Side-chain swaps in a minibinder against a Hydrogenobaculum nucleoid-associated protein

The target is a nucleoid-associated protein from an unclassified Hydrogenobaculum.

Target sequence: MMKQLKSLELEYEKLKTELASKEHMLERAGITIKFDGLGNIKDFSISEDVSSKPIAEFKDDLKSLIEEYQDMVKENLTKAMKDRLLGSLPFGL

Starting binder sequence: MSMAEKIAENIFDVLGEIEDEGSPPAKDLQKSFAIIINAVFSGDPNAKKILKKEAKKLKKAIKEVKFTPKGPKKVQKVIKLVLSVN

None of these binders has been made or tested, so every structure and outcome here is a prediction.

What happens to binding if the binder takes an A to I swap at position 8?

Predicted binding stays about the same. In the binder's first helix, A8 rests against the target's I66, and the larger isoleucine also reaches target F44. Meanwhile, binder E5 loses its hydrogen bond to target Q70, which may offset the added nonpolar contact. The starting design remains the baseline.

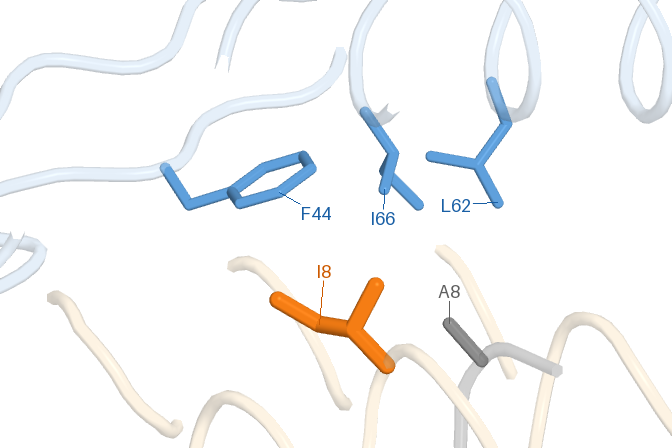
A to I at position 8, with the old side chain in gray, the new one in orange and target F44, L62 and I66 in blue. The close-ups each come from a single predicted structure, whose polar contacts are dashed; only those that persist from model to model count as bonds in the text.

What does I to Y at position 37 do to affinity?

It lowers predicted affinity sharply. I37, in the binder's second helix, lies against target F44 and I46, whereas the mutant cannot be placed reliably on the target. A large ring with a polar hydroxyl probably fits this nonpolar spot poorly. The baseline keeps isoleucine.

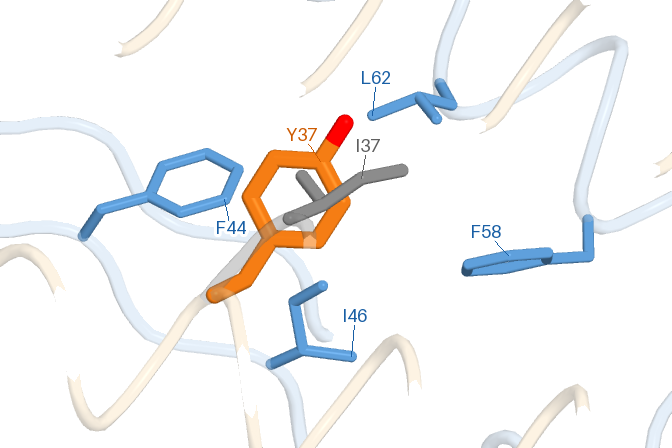
I to Y at position 37, with target F44, I46, F58 and L62.

Is F to G at position 41 affinity-enhancing, affinity-reducing or neutral?

It is predicted to be strongly affinity-enhancing, and this mutant becomes the baseline. In the binder's second helix, F41 contacts target I41 and F44. Glycine gives up that packing but forms a hydrogen bond between its backbone and that of F44, in a target strand. Binder E9 also gains contact with target I66. Removing the bulky ring plausibly lets the helix settle against the strand.

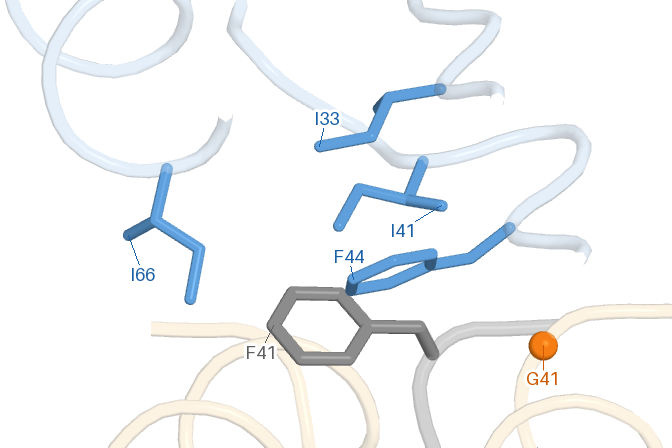
F to G at position 41, with target I33, I41, F44 and I66.

Is F to I at position 12 a gain-of-affinity swap?

Yes, predicted affinity improves, and the swap is carried forward. From the binder's first helix, F12 leans on target K59 and K63. Isoleucine keeps K63 and trades K59 for L62. The smaller, branched side chain seems better suited to meeting that nonpolar leucine on the target helix.

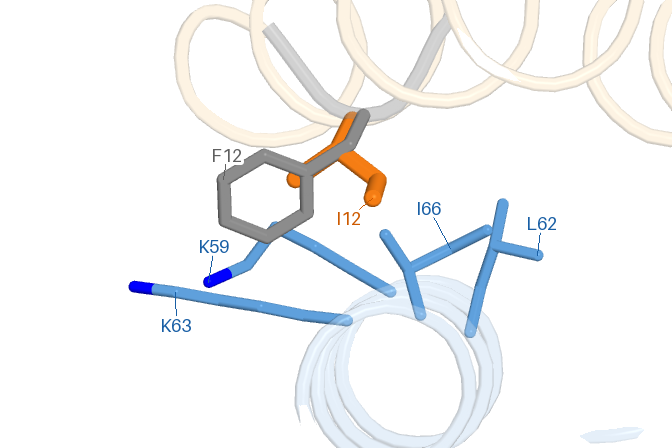
F to I at position 12, with target K59, L62, K63 and I66.

If E to P is introduced at position 21, what happens to binding?

Binding is expected to stay put. This binder loop residue touches target I55 as either glutamate or proline, suggesting that its charge matters little. Binder K27 gains a hydrogen bond to the backbone of target S52 without evident benefit, and the baseline stands.

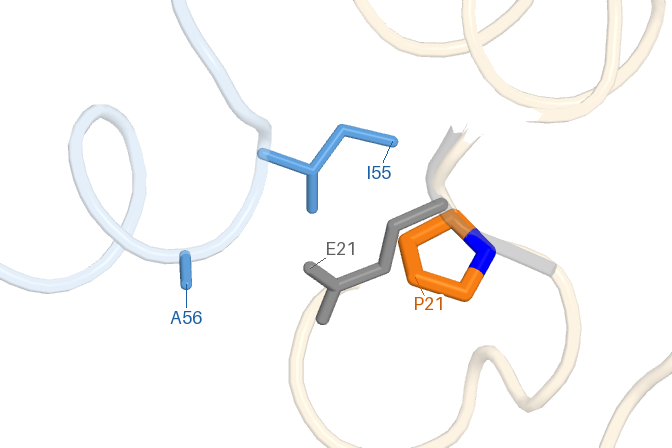
E to P at position 21, with target I55 and A56.

What do S to M at position 2, A to F at position 8 and I to Y at position 18 together do to affinity?

They lower computed affinity greatly, and none is kept. In the binder's loops, M2 contacts target N40 where serine only grazed target I41, and Y18 meets target I55 as isoleucine did. In the first helix, F8 touches target F44 and I66, as alanine does in the current baseline. Binder K27 loses its hydrogen bond to the backbone of target K53. The larger side chains may crowd the interface, but no single swap can be blamed.

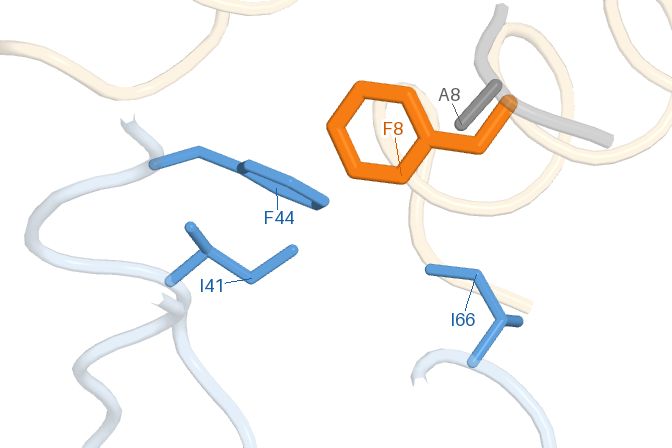
A to F at position 8, with target I41, F44 and I66.

Does A to F at position 4 count as enhancing, reducing or neutral for affinity?

The prediction is neutral, so the baseline is retained. Early in the binder's first helix, A4 only brushes target F44, while phenylalanine spreads across target I33, I41, F44 and I66. However, binder A8 loses contact with target F44, and binder I37 with target I46. The ring appears to gain its packing at the expense of other residues.

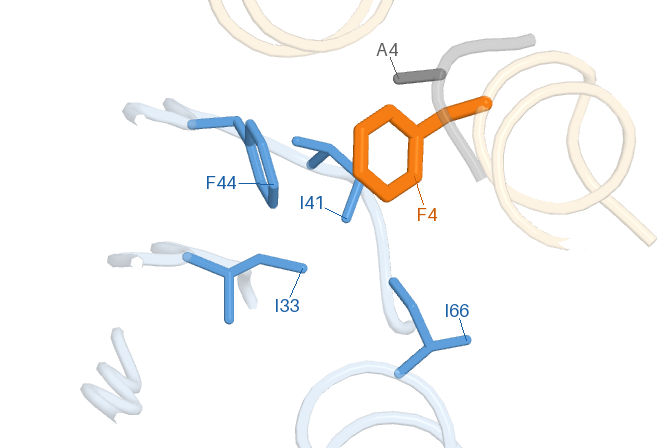
A to F at position 4, with target I33, I41, F44 and I66.

Is there an affinity gain from combining K to W at position 27, Q to Y at position 30 and I to G at position 37?

No, predicted affinity falls steeply, and the mutant is dropped. In the baseline's second helix, K27 hydrogen-bonds to the target backbone at S51 and K53. Binder Q30 also bonds to the K53 backbone and rests on target S51, I55 and F58, while binder I37 covers target F44, I46 and L62. The mutant has no dependable bound arrangement. Added bulk, lost polar groups or the missing isoleucine could each contribute.

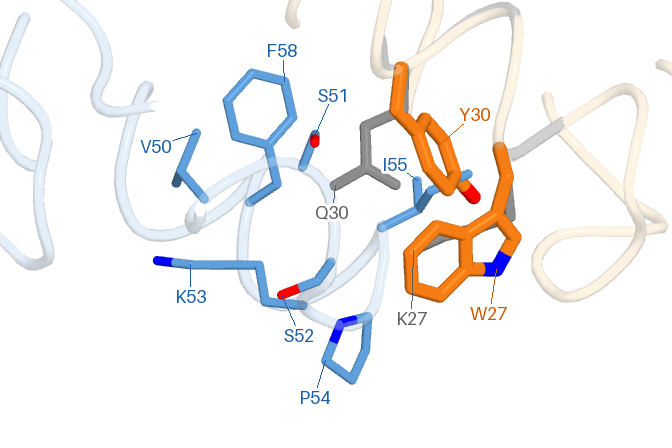
K to W at position 27 and Q to Y at position 30, overlaid on the baseline's pose, with target S51, K53, I55 and F58.

What happens to binding with Q to T at position 30?

Modelled binding hardly moves, and the baseline keeps glutamine. The shorter threonine only skims target S51, I55 and F58, and the hydrogen bonds from binder positions 30 and 27 to the target's K53 backbone disappear. These interactions are apparently dispensable here.

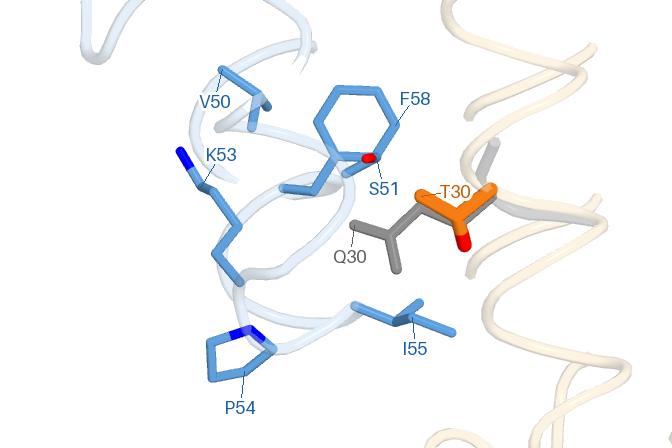
Q to T at position 30, with target S51, K53, I55 and F58.

What does L to Y at position 15 do to affinity?

It lowers expected affinity, so leucine stays. Either residue reaches from the binder's first helix to target I55, F58 and K59. With tyrosine, though, binder I18 loses target I55, binder I37 loses target L62, and binder K27 no longer bonds to the target's K53 backbone. The longer, rigid side chain may push the surrounding surfaces apart.

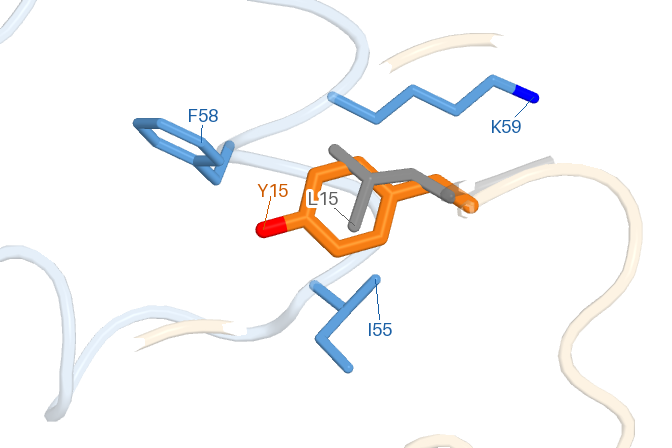
L to Y at position 15, with target I55, F58 and K59.

How should a mutant with K to Q at position 27, Q to A at position 30 and G to I at position 41 be classified?

It is neutral for predicted affinity and is not adopted. These second-helix positions all lose their hydrogen bonds to the target backbone. Binder Q27 and A30 lie against target I55, and the binder's new isoleucine meets the target's own I41. Packing may compensate for the missing bonds, or the bonds may contribute little.

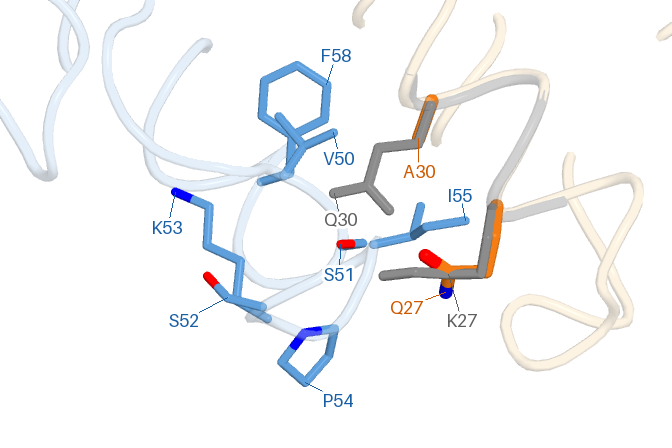
Q to A at position 30 and K to Q at position 27, with target S51, K53, I55 and F58.

Is K to Q at position 31 a gain-of-affinity swap?

No, computed affinity is essentially unchanged. In the binder's second helix, K31 grazes target S51, and glutamine makes similarly faint contact with target D49, V50 and S51. Binder K27 takes over from Q30 in packing against S51, and binder A34 reaches target V50. This looks like an even exchange at the interface's edge, and the baseline holds.

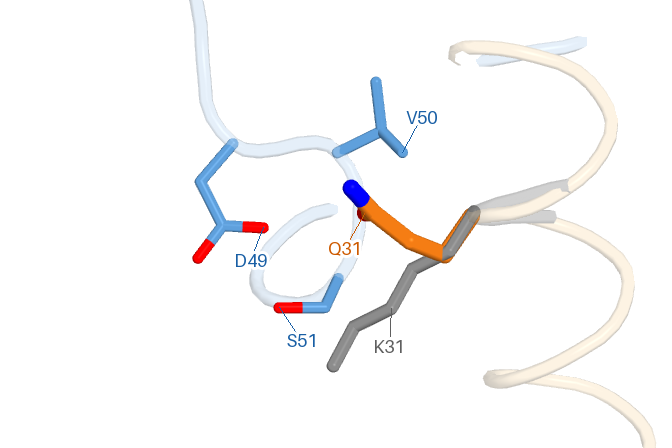
K to Q at position 31, with target D49, V50 and S51.

If A to L is introduced at position 47, what happens to binding?

Predicted binding stays level. Neither side chain makes lasting contact with the target from this site in the binder's third helix, so the extra nonpolar surface presumably has nothing to engage. The swap is left out.

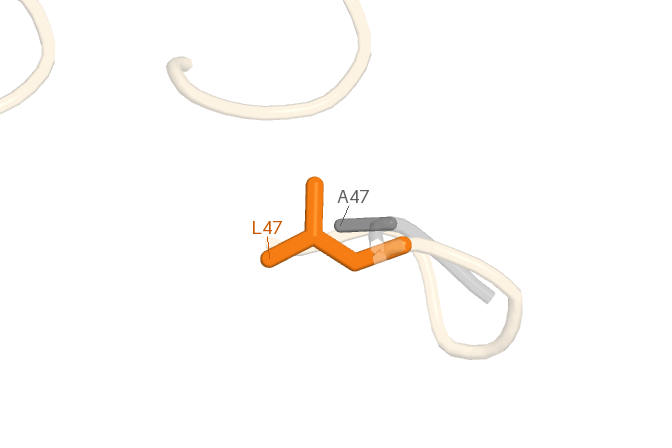
A to L at position 47, with no target residue near enough to draw.

What do L to W at position 15, N to F at position 38 and G to L at position 41 jointly do to affinity?

They cut modelled affinity severely and are discarded. In the baseline, L15 sits against target I55, F58 and K59. Binder N38 contacts target S45 and I46 and hydrogen-bonds to the I46 backbone, while binder G41 bonds to the target's F44 backbone. No trustworthy placement emerges for the mutant. Every swap adds bulk, and phenylalanine lacks asparagine's bonding amide, but their effects cannot be separated.

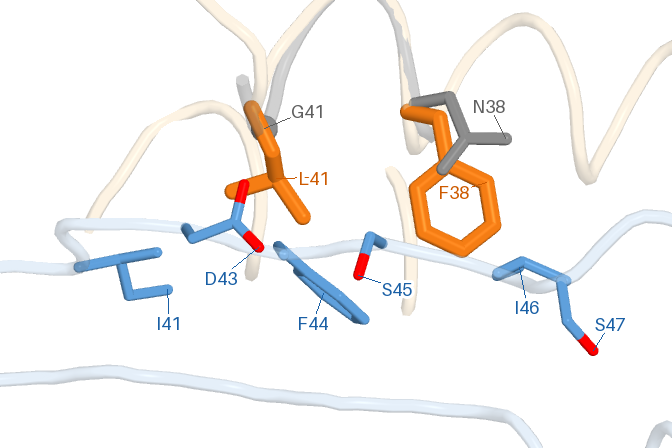
N to F at position 38 and G to L at position 41, overlaid on the baseline's pose, with target I41, F44, S45 and I46.

Is G to Q at position 16 affinity-enhancing, affinity-reducing or neutral?

It is predicted to be neutral, leaving the baseline in place. G16, in the binder's first helix, scarcely reaches target K59, whereas glutamine lies along it and forms a hydrogen bond. Binder E19 adds a salt bridge to K59 and contact with target A56. Against that, binder E21 loses target I55, and binder K27 loses its bond to target K53. New polar contacts often yield little because they replace interactions with water, which may apply here.

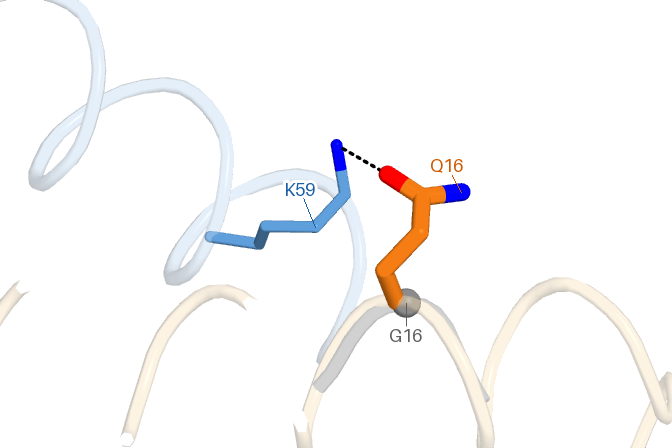
G to Q at position 16, with target K59.

Is G to I at position 41, on its own, a gain-of-affinity swap?

No, expected affinity is about the same, and glycine stays. The binder trades its backbone hydrogen bond with target F44 for side-chain contact with target I41. Since isoleucine does about as well as glycine, the earlier gain here probably owes more to removing phenylalanine than to that particular bond.

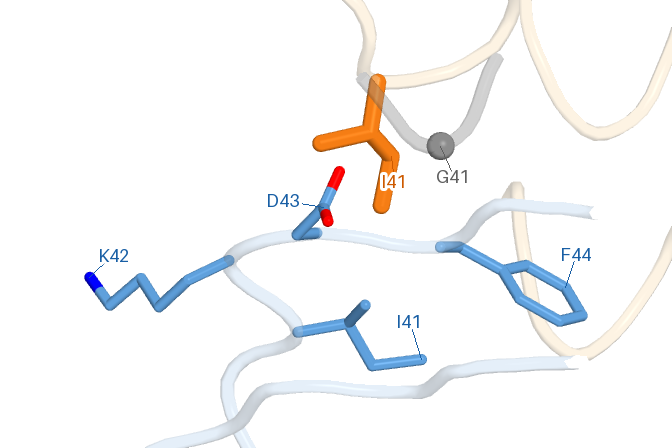
G to I at binder position 41, with target I41, K42, D43 and F44.

What happens to binding with E to R at position 21?

Computed binding holds steady, and the baseline is unchanged. Arginine keeps this loop's contact with target I55, while binder I18 loses its own and binder K27 gains a hydrogen bond to the target's S52 backbone. Glutamate, proline and arginine all fare alike, so charge seems unimportant here.

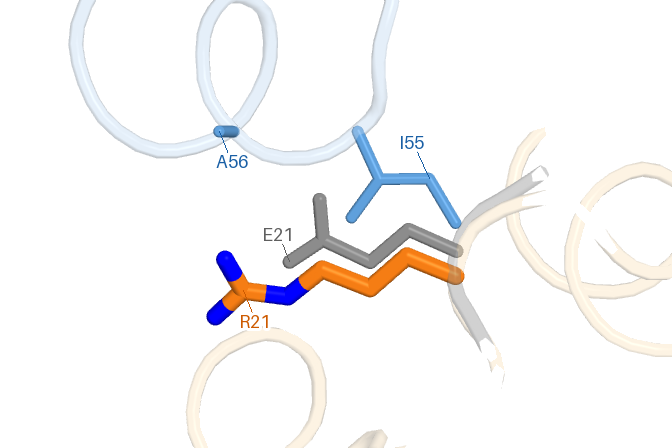
E to R at position 21, with target I55 and A56.

What do A to V at position 4, I to V at position 12 and A to L at position 34 together do to affinity?

They raise predicted affinity, and all three join the baseline. In the binder's first helix, V4 sits against target I41 and F44, where alanine only brushed F44, and V12 preserves isoleucine's contacts with target L62 and K63. In the second helix, L34 keeps alanine's contact with target I46 and adds V50, S51 and F58. Fuller nonpolar packing is a plausible explanation, though no swap can be credited alone.

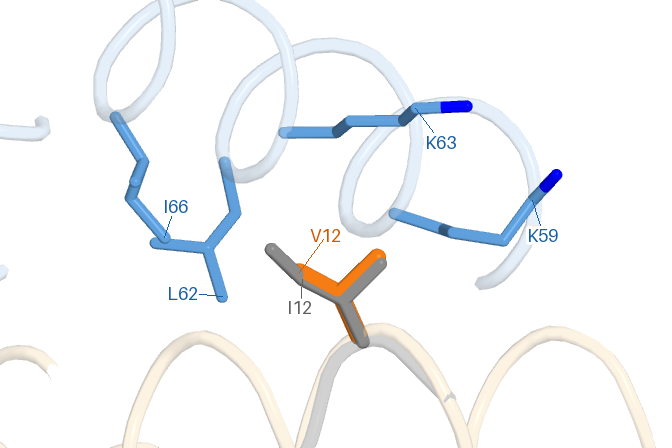
I to V at position 12, with target K59, L62, K63 and I66.

Which design comes out best overall?

It combines A to V at position 4, F to V at position 12, A to L at position 34 and F to G at position 41. Its interface is confidently modelled, and it is predicted to bind far better than the start.

Final binder sequence: MSMVEKIAENIVDVLGEIEDEGSPPAKDLQKSFLIIINAVGSGDPNAKKILKKEAKKLKKAIKEVKFTPKGPKKVQKVIKLVLSVN

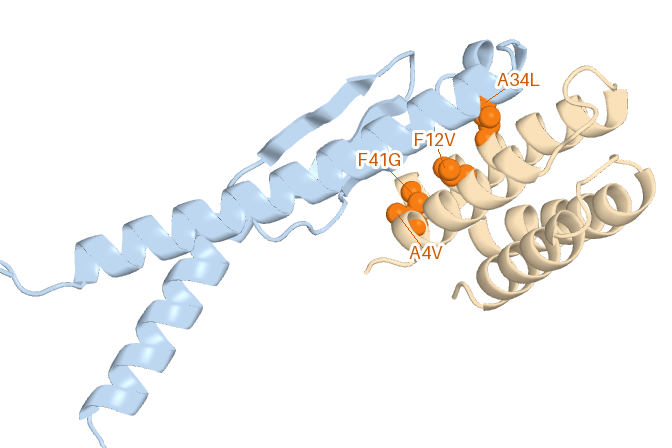
The whole final complex, with the target in pale blue, the binder in pale orange and the side chains that differ from the start as orange spheres.

What does this target want from a binder?

The predictions favor two helices that lay small or medium aliphatic side chains over the target's I41, F44, I46, I55, F58 and L62. On the binder's first helix, that means alanine or isoleucine at position 8, isoleucine or valine at 12 and leucine at 15. On the second, it means isoleucine at 37 and glycine or isoleucine at 41. Valine at 4 and leucine at 34 are favored as a set with valine at 12.

Polar binder residues border this core: E5 and E9 bond to target Q70, and K27, Q30 and N38 to the target backbone. The bonds from positions 27 and 30 appear expendable, while N38 is never changed alone. Swaps at binder positions 16, 21, 31 and 47 make little predicted difference.

Above all, the predictions disfavor aromatic bulk at binder positions 12, 15, 37 and 41, and mutants that add several large side chains at once. A ring is tolerated at position 4, but its extra contacts come with losses elsewhere and bring no predicted gain.